**Researcher:** The site on this bacterial ABM domain-containing protein mixes nonpolar side chains with charged ones and exposed backbone, across helix, strand and loop. A binder has to cover the greasy parts without leaving buried polar groups unpaired. How does an 84-residue minibinder handle that?

The target sequence is: MAIAVLLEVQVKPEDVDAMKAFFKEILPDTRAYEGCLGIDVYGNMDDGANLVLYERWESRPHYEKYLAWRQETGVVEKLGSMLAGPPSIRYFDPVDA

The starting binder is: GLSEKEKLEKAKKELKELEKILETLEKAFENGEISKDEMFFVISYLAAQAKVIFPKVPKKDLKKIEEEFKEKLKKKREEVLAAQ

A model of the two together, with the target as the first chain:
Amino acid sequence: MAIAVLLEVQVKPEDVDAMKAFFKEILPDTRAYEGCLGIDVYGNMDDGANLVLYERWESRPHYEKYLAWRQETGVVEKLGSMLAGPPSIRYFDPVDA
Amino acid sequence: GLSEKEKLEKAKKELKELEKILETLEKAFENGEISKDEMFFVISYLAAQAKVIFPKVPKKDLKKIEEEFKEKLKKKREEVLAAQ
């Protein structure tokens, strides 16, 4: 059953443009990764340094394998260098509504 | 300009802030409040932040401080890998 993954980040104010450019650079490969069903990036209207990635994956194991690959290739560390605080990852099942 | 003593004290304070974040989120991990993947992401974030701080450490103090902090993160990674 498909799931949603919400990745929320608080970016250092001076790095917001760099973070957006970095997402533009790396997310095509994410969207092509086995099990990815799509990713959209949203900015908080009241805080432009707060970004949320709304990701849909075939399963949590698919996302976890993808995340392990990004950790291995140094992408997660580069992301972390631009953050003002620790990131948040949350996993959601669809709810019939 | 900051003196070398002031640079050292400021860098230690910044690293201590990272250690507080690690301790808080380690407790959350142990309590099942955050996942293994979130904990790995946090550790990667802390490693990245430390790399910004290390150049601020006076050269004579850098090796010891860097090795101690990196070893702490390495041990936490190993603990997270072993946890289930």

**Modeller:** We can judge each binder substitution against the parent sequence, meaning the best design so far. All structures and binding outcomes here are computed predictions, and none is an experimental measurement.

**Researcher:** In the binder's first helix, I21 only grazes the target's P86. What does I21→T do?

**Modeller:** It comes out about level in the prediction, so I21 stays. The variant cannot be placed reliably on the target, which leaves threonine's contacts unknown.

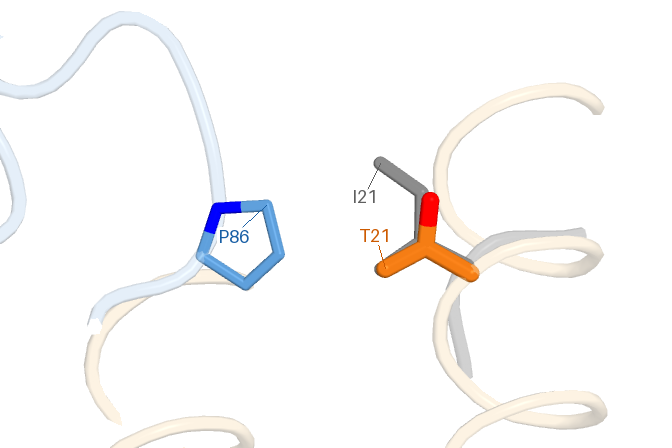
I21→T is shown near target P86, with the old side chain gray, the new one orange and target residues blue. Each close-up shows one of several predicted models, with close polar atoms joined by dashes; a bond that most other predictions lack is treated as absent in the text.

**Researcher:** F41, in the second helix, lies against the target's L7, L67, V76, L79, P87 and I89. What about F41→R?

**Modeller:** That is predicted to weaken binding, and it is dropped. No dependable bound arrangement emerges, but a charge probably fares poorly among these nonpolar neighbours, which cannot replace the water it would shed.

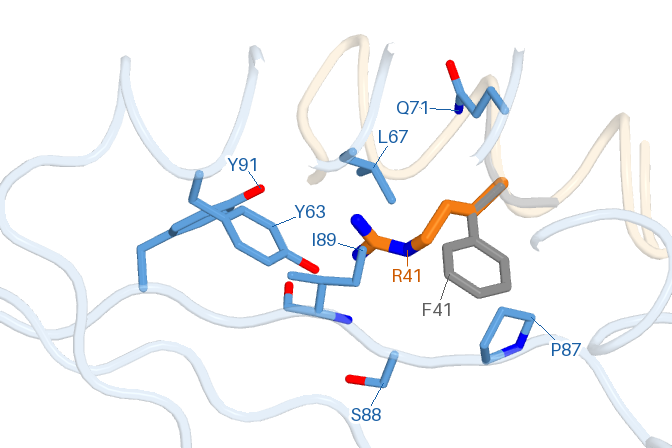
F41→R is overlaid on the parent's pose, among target residues including L67, P87 and I89.

**Researcher:** One turn along, Y45 covers the target's G80, L83, G85, P86 and P87. How does Y45→W fare?

**Modeller:** The prediction is essentially unchanged, and tyrosine remains. Another broad aromatic ring might cover this loop similarly, though the variant's placement is too uncertain to tell.

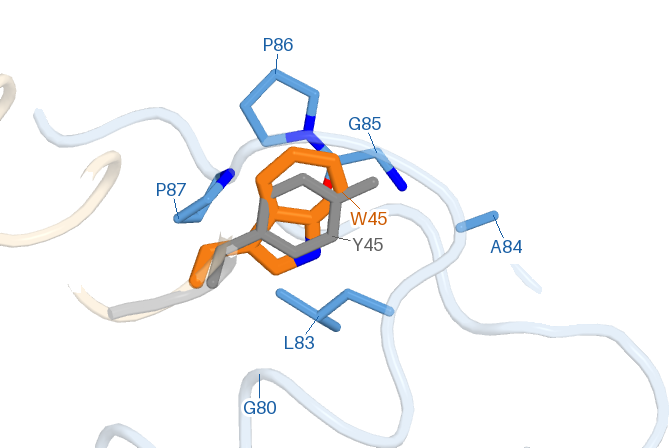
Y45→W is shown beside target G80 and the loop from L83 to P87.

**Researcher:** F40, also in the second helix, brushes the target's Q71. And F40→L?

**Modeller:** It comes out ahead in the prediction and enters the parent sequence. Leucine makes equally marginal contact with target Q71, so the contacts don't explain the gain.

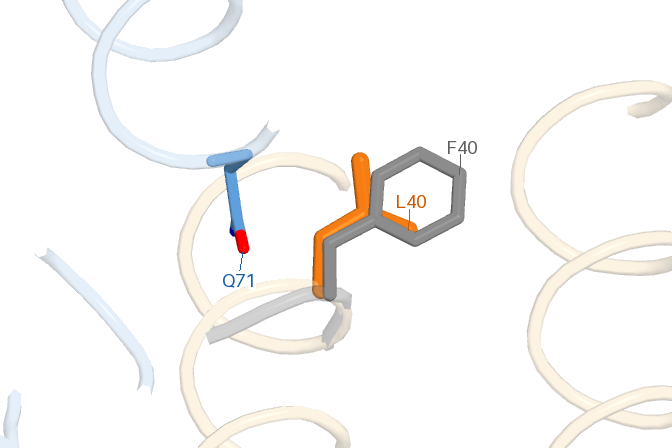
F40→L is shown next to target Q71.

**Researcher:** Back at F41, in the nonpolar patch around the target's V76 and I89, what happens with F41→I?

**Modeller:** It is expected to make little difference, so F41 stays. Isoleucine reaches target V76, P87 and I89 but gives up L7, L67 and L79. That suggests the patch does not require an aromatic ring.

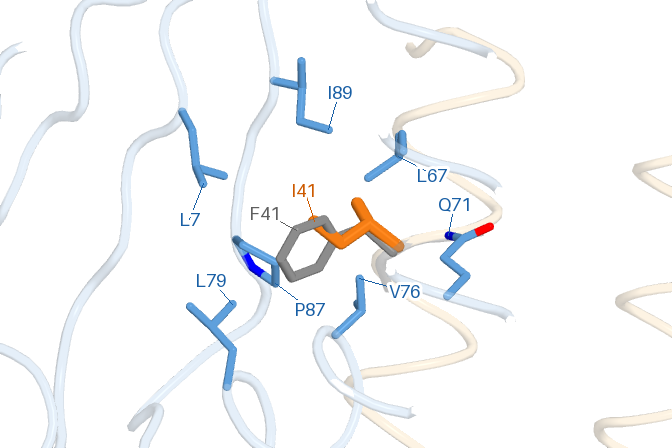
F41→I is shown among target residues including L7, L67, V76, P87 and I89.

**Researcher:** What about Y45→H, where tyrosine rests on the target's loop around G85 and P86?

**Modeller:** It falls far behind in the prediction and is set aside. There is no trustworthy pose to inspect, but histidine's smaller, more polar ring may cover the loop less well than tyrosine or tryptophan.

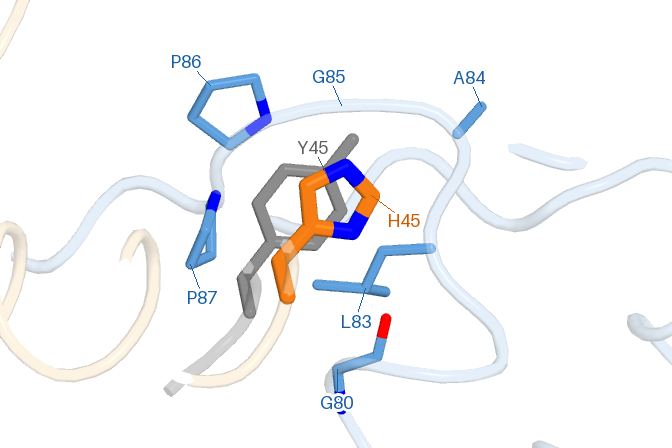
Y45→H is shown with target G80 and L83 through P87.

**Researcher:** V52, farther along the second helix, has no consistent partner on the target. What does V52→Q do?

**Modeller:** It is predicted to strengthen binding and is carried forward. Glutamine hydrogen-bonds to the target's K12 and to the backbone of its S81. The longer side chain, tipped with an amide, seems to supply both the reach and the polarity that valine lacks.

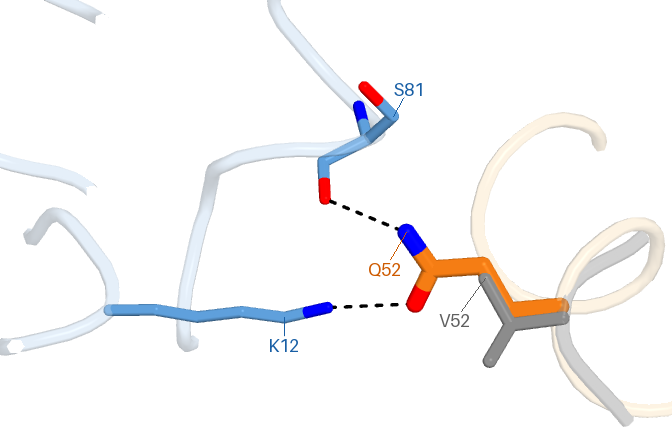
V52→Q is shown with target K12 and S81.

**Researcher:** In this parent sequence, F41 touches the target's L7, V76, P87 and I89. How about F41→L?

**Modeller:** That is expected to help, and L41 is adopted. It retains target V76, P87 and I89, while the binder's V42 gains contact with target P86. Leucine's shape may let the helix settle more snugly. Isoleucine touches the same residues without a gain, so branching may matter, although the two variants have different parents.

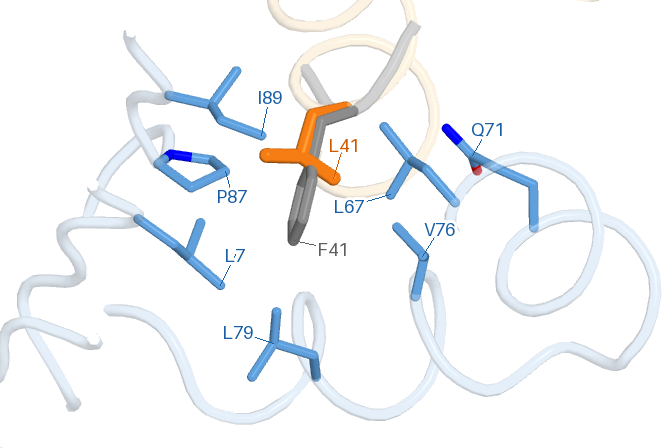
F41→L is shown among target residues including L7, V76, P87 and I89.

**Researcher:** E38, early in the second helix, lies along the target's strand at S88 and I89. What comes of E38→Y?

**Modeller:** Predicted binding is much weaker, so glutamate stays. Tyrosine contacts target P87 instead and hydrogen-bonds to its backbone, and binder Q52 gains packing against target S81. However, binder L25 loses target P86, and binder D37 loses its packing against target L67 and Y91. The bulky ring probably shifts the binder, costing more than its new bond returns.

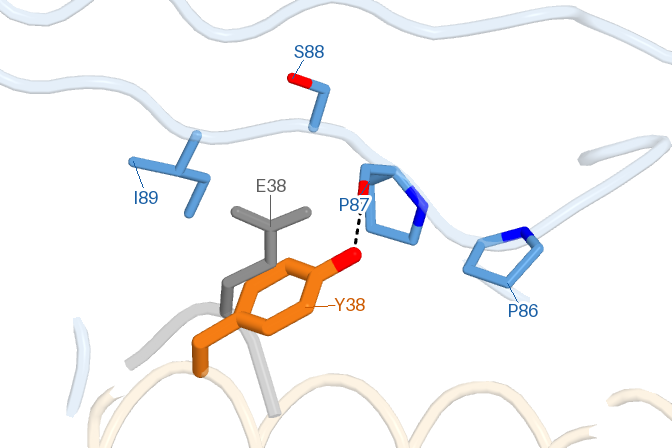
E38→Y is shown beside target P86, P87, S88 and I89.

**Researcher:** L25, in the first helix, leans on the target's P86. What about L25→K?

**Modeller:** The variant comes out ahead in the prediction and becomes the parent sequence. Lysine still touches target P86, and no new partner accounts for the gain. Possibly its hydrocarbon stem covers the proline while its charged tip stays in water.

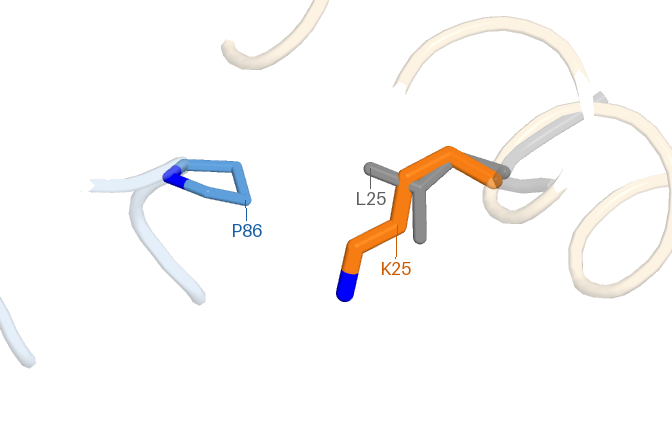
L25→K is shown next to target P86.

**Researcher:** E38 now touches the target's S88 and I89 and hydrogen-bonds to that isoleucine's backbone. How does E38→L fare?

**Modeller:** It is expected to hurt badly and is not kept. Leucine touches both residues, but its side chain cannot form the hydrogen bond. Binder L41 picks up target P87, while binder V42 loses target P86. Depriving the strand's backbone of a polar partner is probably part of the cost.

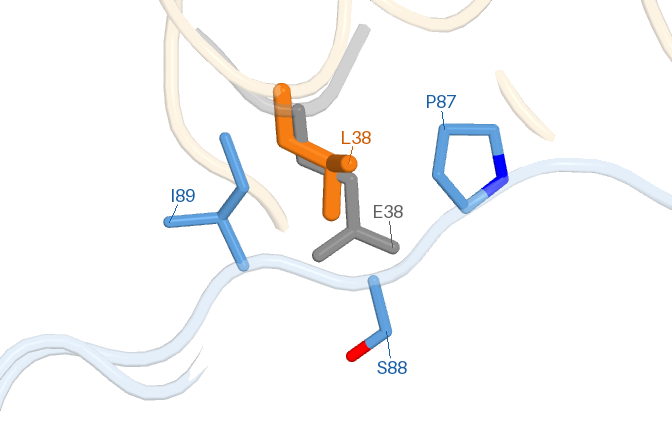
E38→L is shown with target P87, S88 and I89.

**Researcher:** A48, in the second helix, sits against E77, G80 and S81 on a target helix. And A48→M?

**Modeller:** It comes out behind in the prediction, so alanine remains. Methionine touches target E77 and S81 but not G80, and the binder's K51 loses both its packing and its salt bridge with target E77. The larger side chain likely props apart helices that alanine lets approach closely.

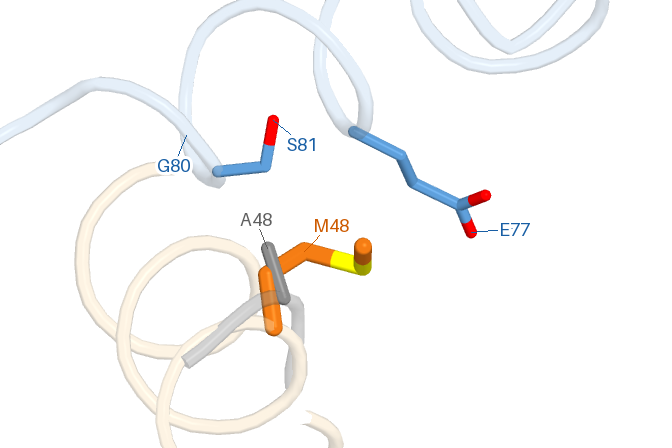
A48→M is shown with target E77, G80 and S81.

**Researcher:** Y45 still spans the target's G80, L83 and G85 through P87. What does Y45→R do?

**Modeller:** It is predicted to weaken binding greatly, and Y45 is retained. The variant's position on the target is unresolved, but a flexible, charged side chain is plausibly a poor replacement for a broad ring over glycines and prolines.

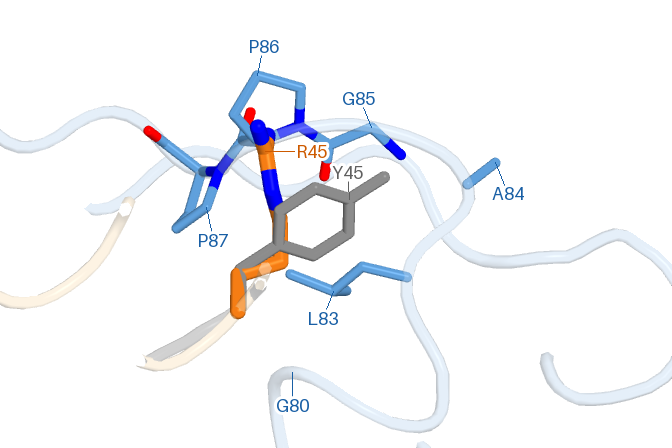
Y45→R is overlaid on the parent's pose, beside target G80 and L83 through P87.

**Researcher:** D37, early in the second helix, touches the target's E64, L67 and Y91. It hydrogen-bonds to that tyrosine but sits near the glutamate's like charge. What about D37→S?

**Modeller:** The two are roughly tied in the prediction, so D37 stays. Serine keeps the contact and hydrogen bond with target Y91. Binder L41 gains target L67 and P87, while binder E38 loses packing against target I89. Relief from charge repulsion may be offset by lost contact.

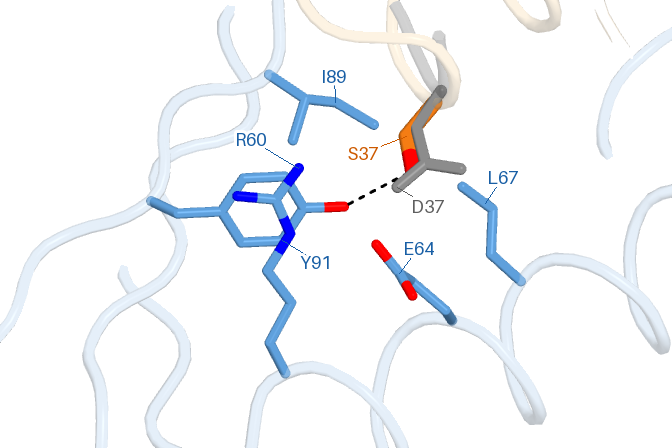
D37→S is shown among target residues including E64, L67 and Y91.

**Researcher:** K20, in the first helix, makes no lasting contact with the target. How does K20→F do?

**Modeller:** No appreciable change is predicted, and lysine is kept. Phenylalanine finds no steady partner either, presumably because this position lies outside the interface.

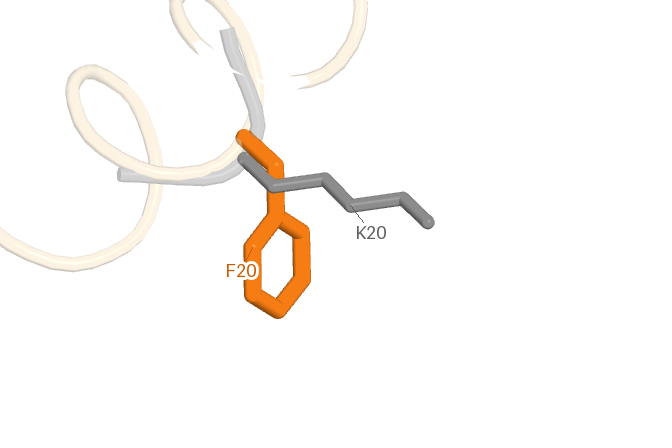
K20→F is shown with no target residue near enough to draw.

**Researcher:** What about E38→D, given glutamate's contacts with target S88 and I89 and its bond to the backbone there?

**Modeller:** It lands far behind in the prediction, leaving E38 in place. Aspartate keeps the hydrogen bond and the contact with target S88 but loses packing against I89, while binder L41 gains target P87. Charge and bonding alone appear insufficient. Glutamate's extra carbon may let it bond and pack at once.

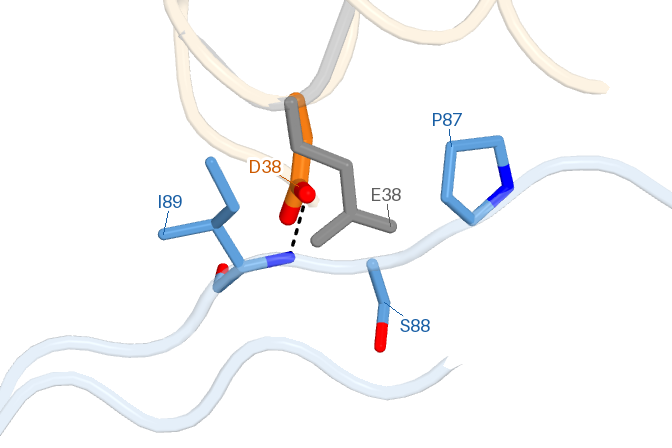
E38→D is shown with target P87, S88 and I89.

**Researcher:** D37 has its bond to target Y91 and its contacts with target E64 and L67. What happens with D37→Y?

**Modeller:** A large loss of binding is predicted, so it is not adopted. Tyrosine touches target E64 and L67 but loses Y91. Although binder L41 gains target P87, binder E38 loses its bond to the target's I89 backbone. Added bulk seems to disrupt the neighbouring polar contacts together.

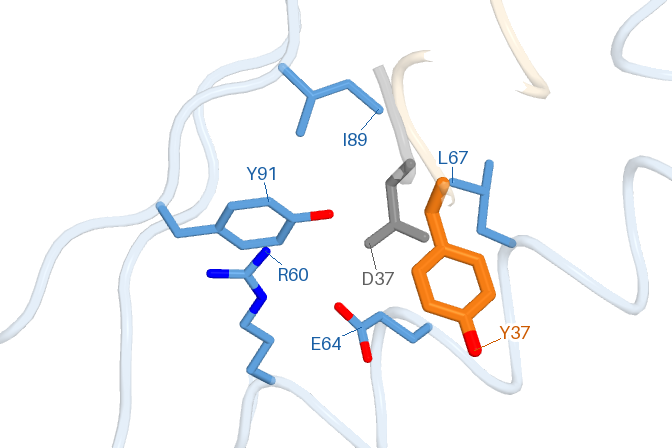
D37→Y is shown among target residues including E64, L67, I89 and Y91.

**Researcher:** And D37→I, replacing that same partner of target Y91?

**Modeller:** It too is expected to hurt severely, and aspartate stays. Isoleucine touches target E64 and L67 but not Y91. Binder L41 again gains target P87, but binder E38 loses target S88 and the backbone bond, and binder V42 loses target P86. Since serine is tolerated, this position probably needs a small hydrogen-bonding group more than a charge.

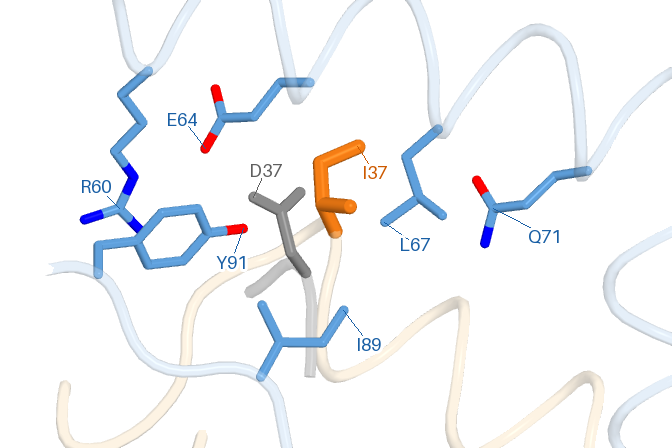
D37→I is shown among target residues including E64, L67, I89 and Y91.

**Researcher:** Which design is best overall?

**Modeller:** The one carrying L25→K/F40→L/F41→L/V52→Q. It comes out far ahead of the start in the prediction, with a confidently modelled interface.

Its sequence is: GLSEKEKLEKAKKELKELEKILETKEKAFENGEISKDEMLLVISYLAAQAKQIFPKVPKKDLKKIEEEFKEKLKKKREEVLAAQ

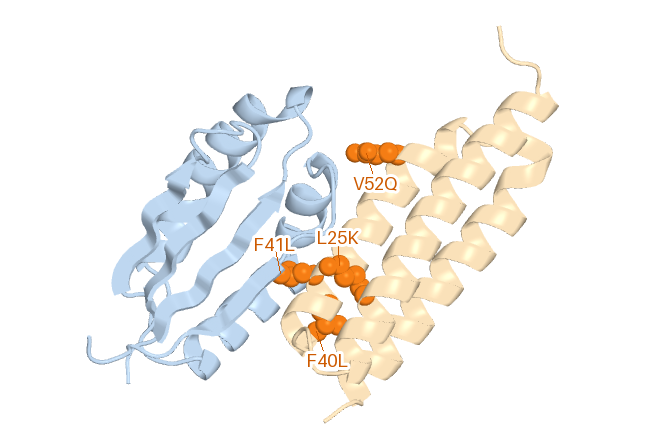
The whole final complex shows the target in pale blue and the binder in pale orange, with side chains that differ from the start as orange spheres.

**Researcher:** So what does this target want from a binder?

**Modeller:** The predictions favor an interface carried mainly by the binder's second helix. At one end, they favor a small polar residue at 37 to bond with target Y91, and glutamate at 38 to meet the strand at target I89. In the middle, they prefer leucine at 41 against target V76 and I89, and a broad aromatic at 45 over the glycine and proline loop, with tyrosine better supported than tryptophan. Farther along, they favor alanine at 48 and glutamine at 52, which reaches target K12 and S81.

Binder Q49 bonds to the target's G80 and L83 backbone, and binder K51 pairs with target E77, though neither position is varied here. Binder I21, K25 and V42 surround target P86. Lysine at 25 and leucine at 40 are favored for reasons the contacts leave open.

The predictions argue against arginine at binder position 41, histidine or arginine at 45, bulky side chains at 37 or 48, and shorter, nonpolar or aromatic replacements for glutamate at 38.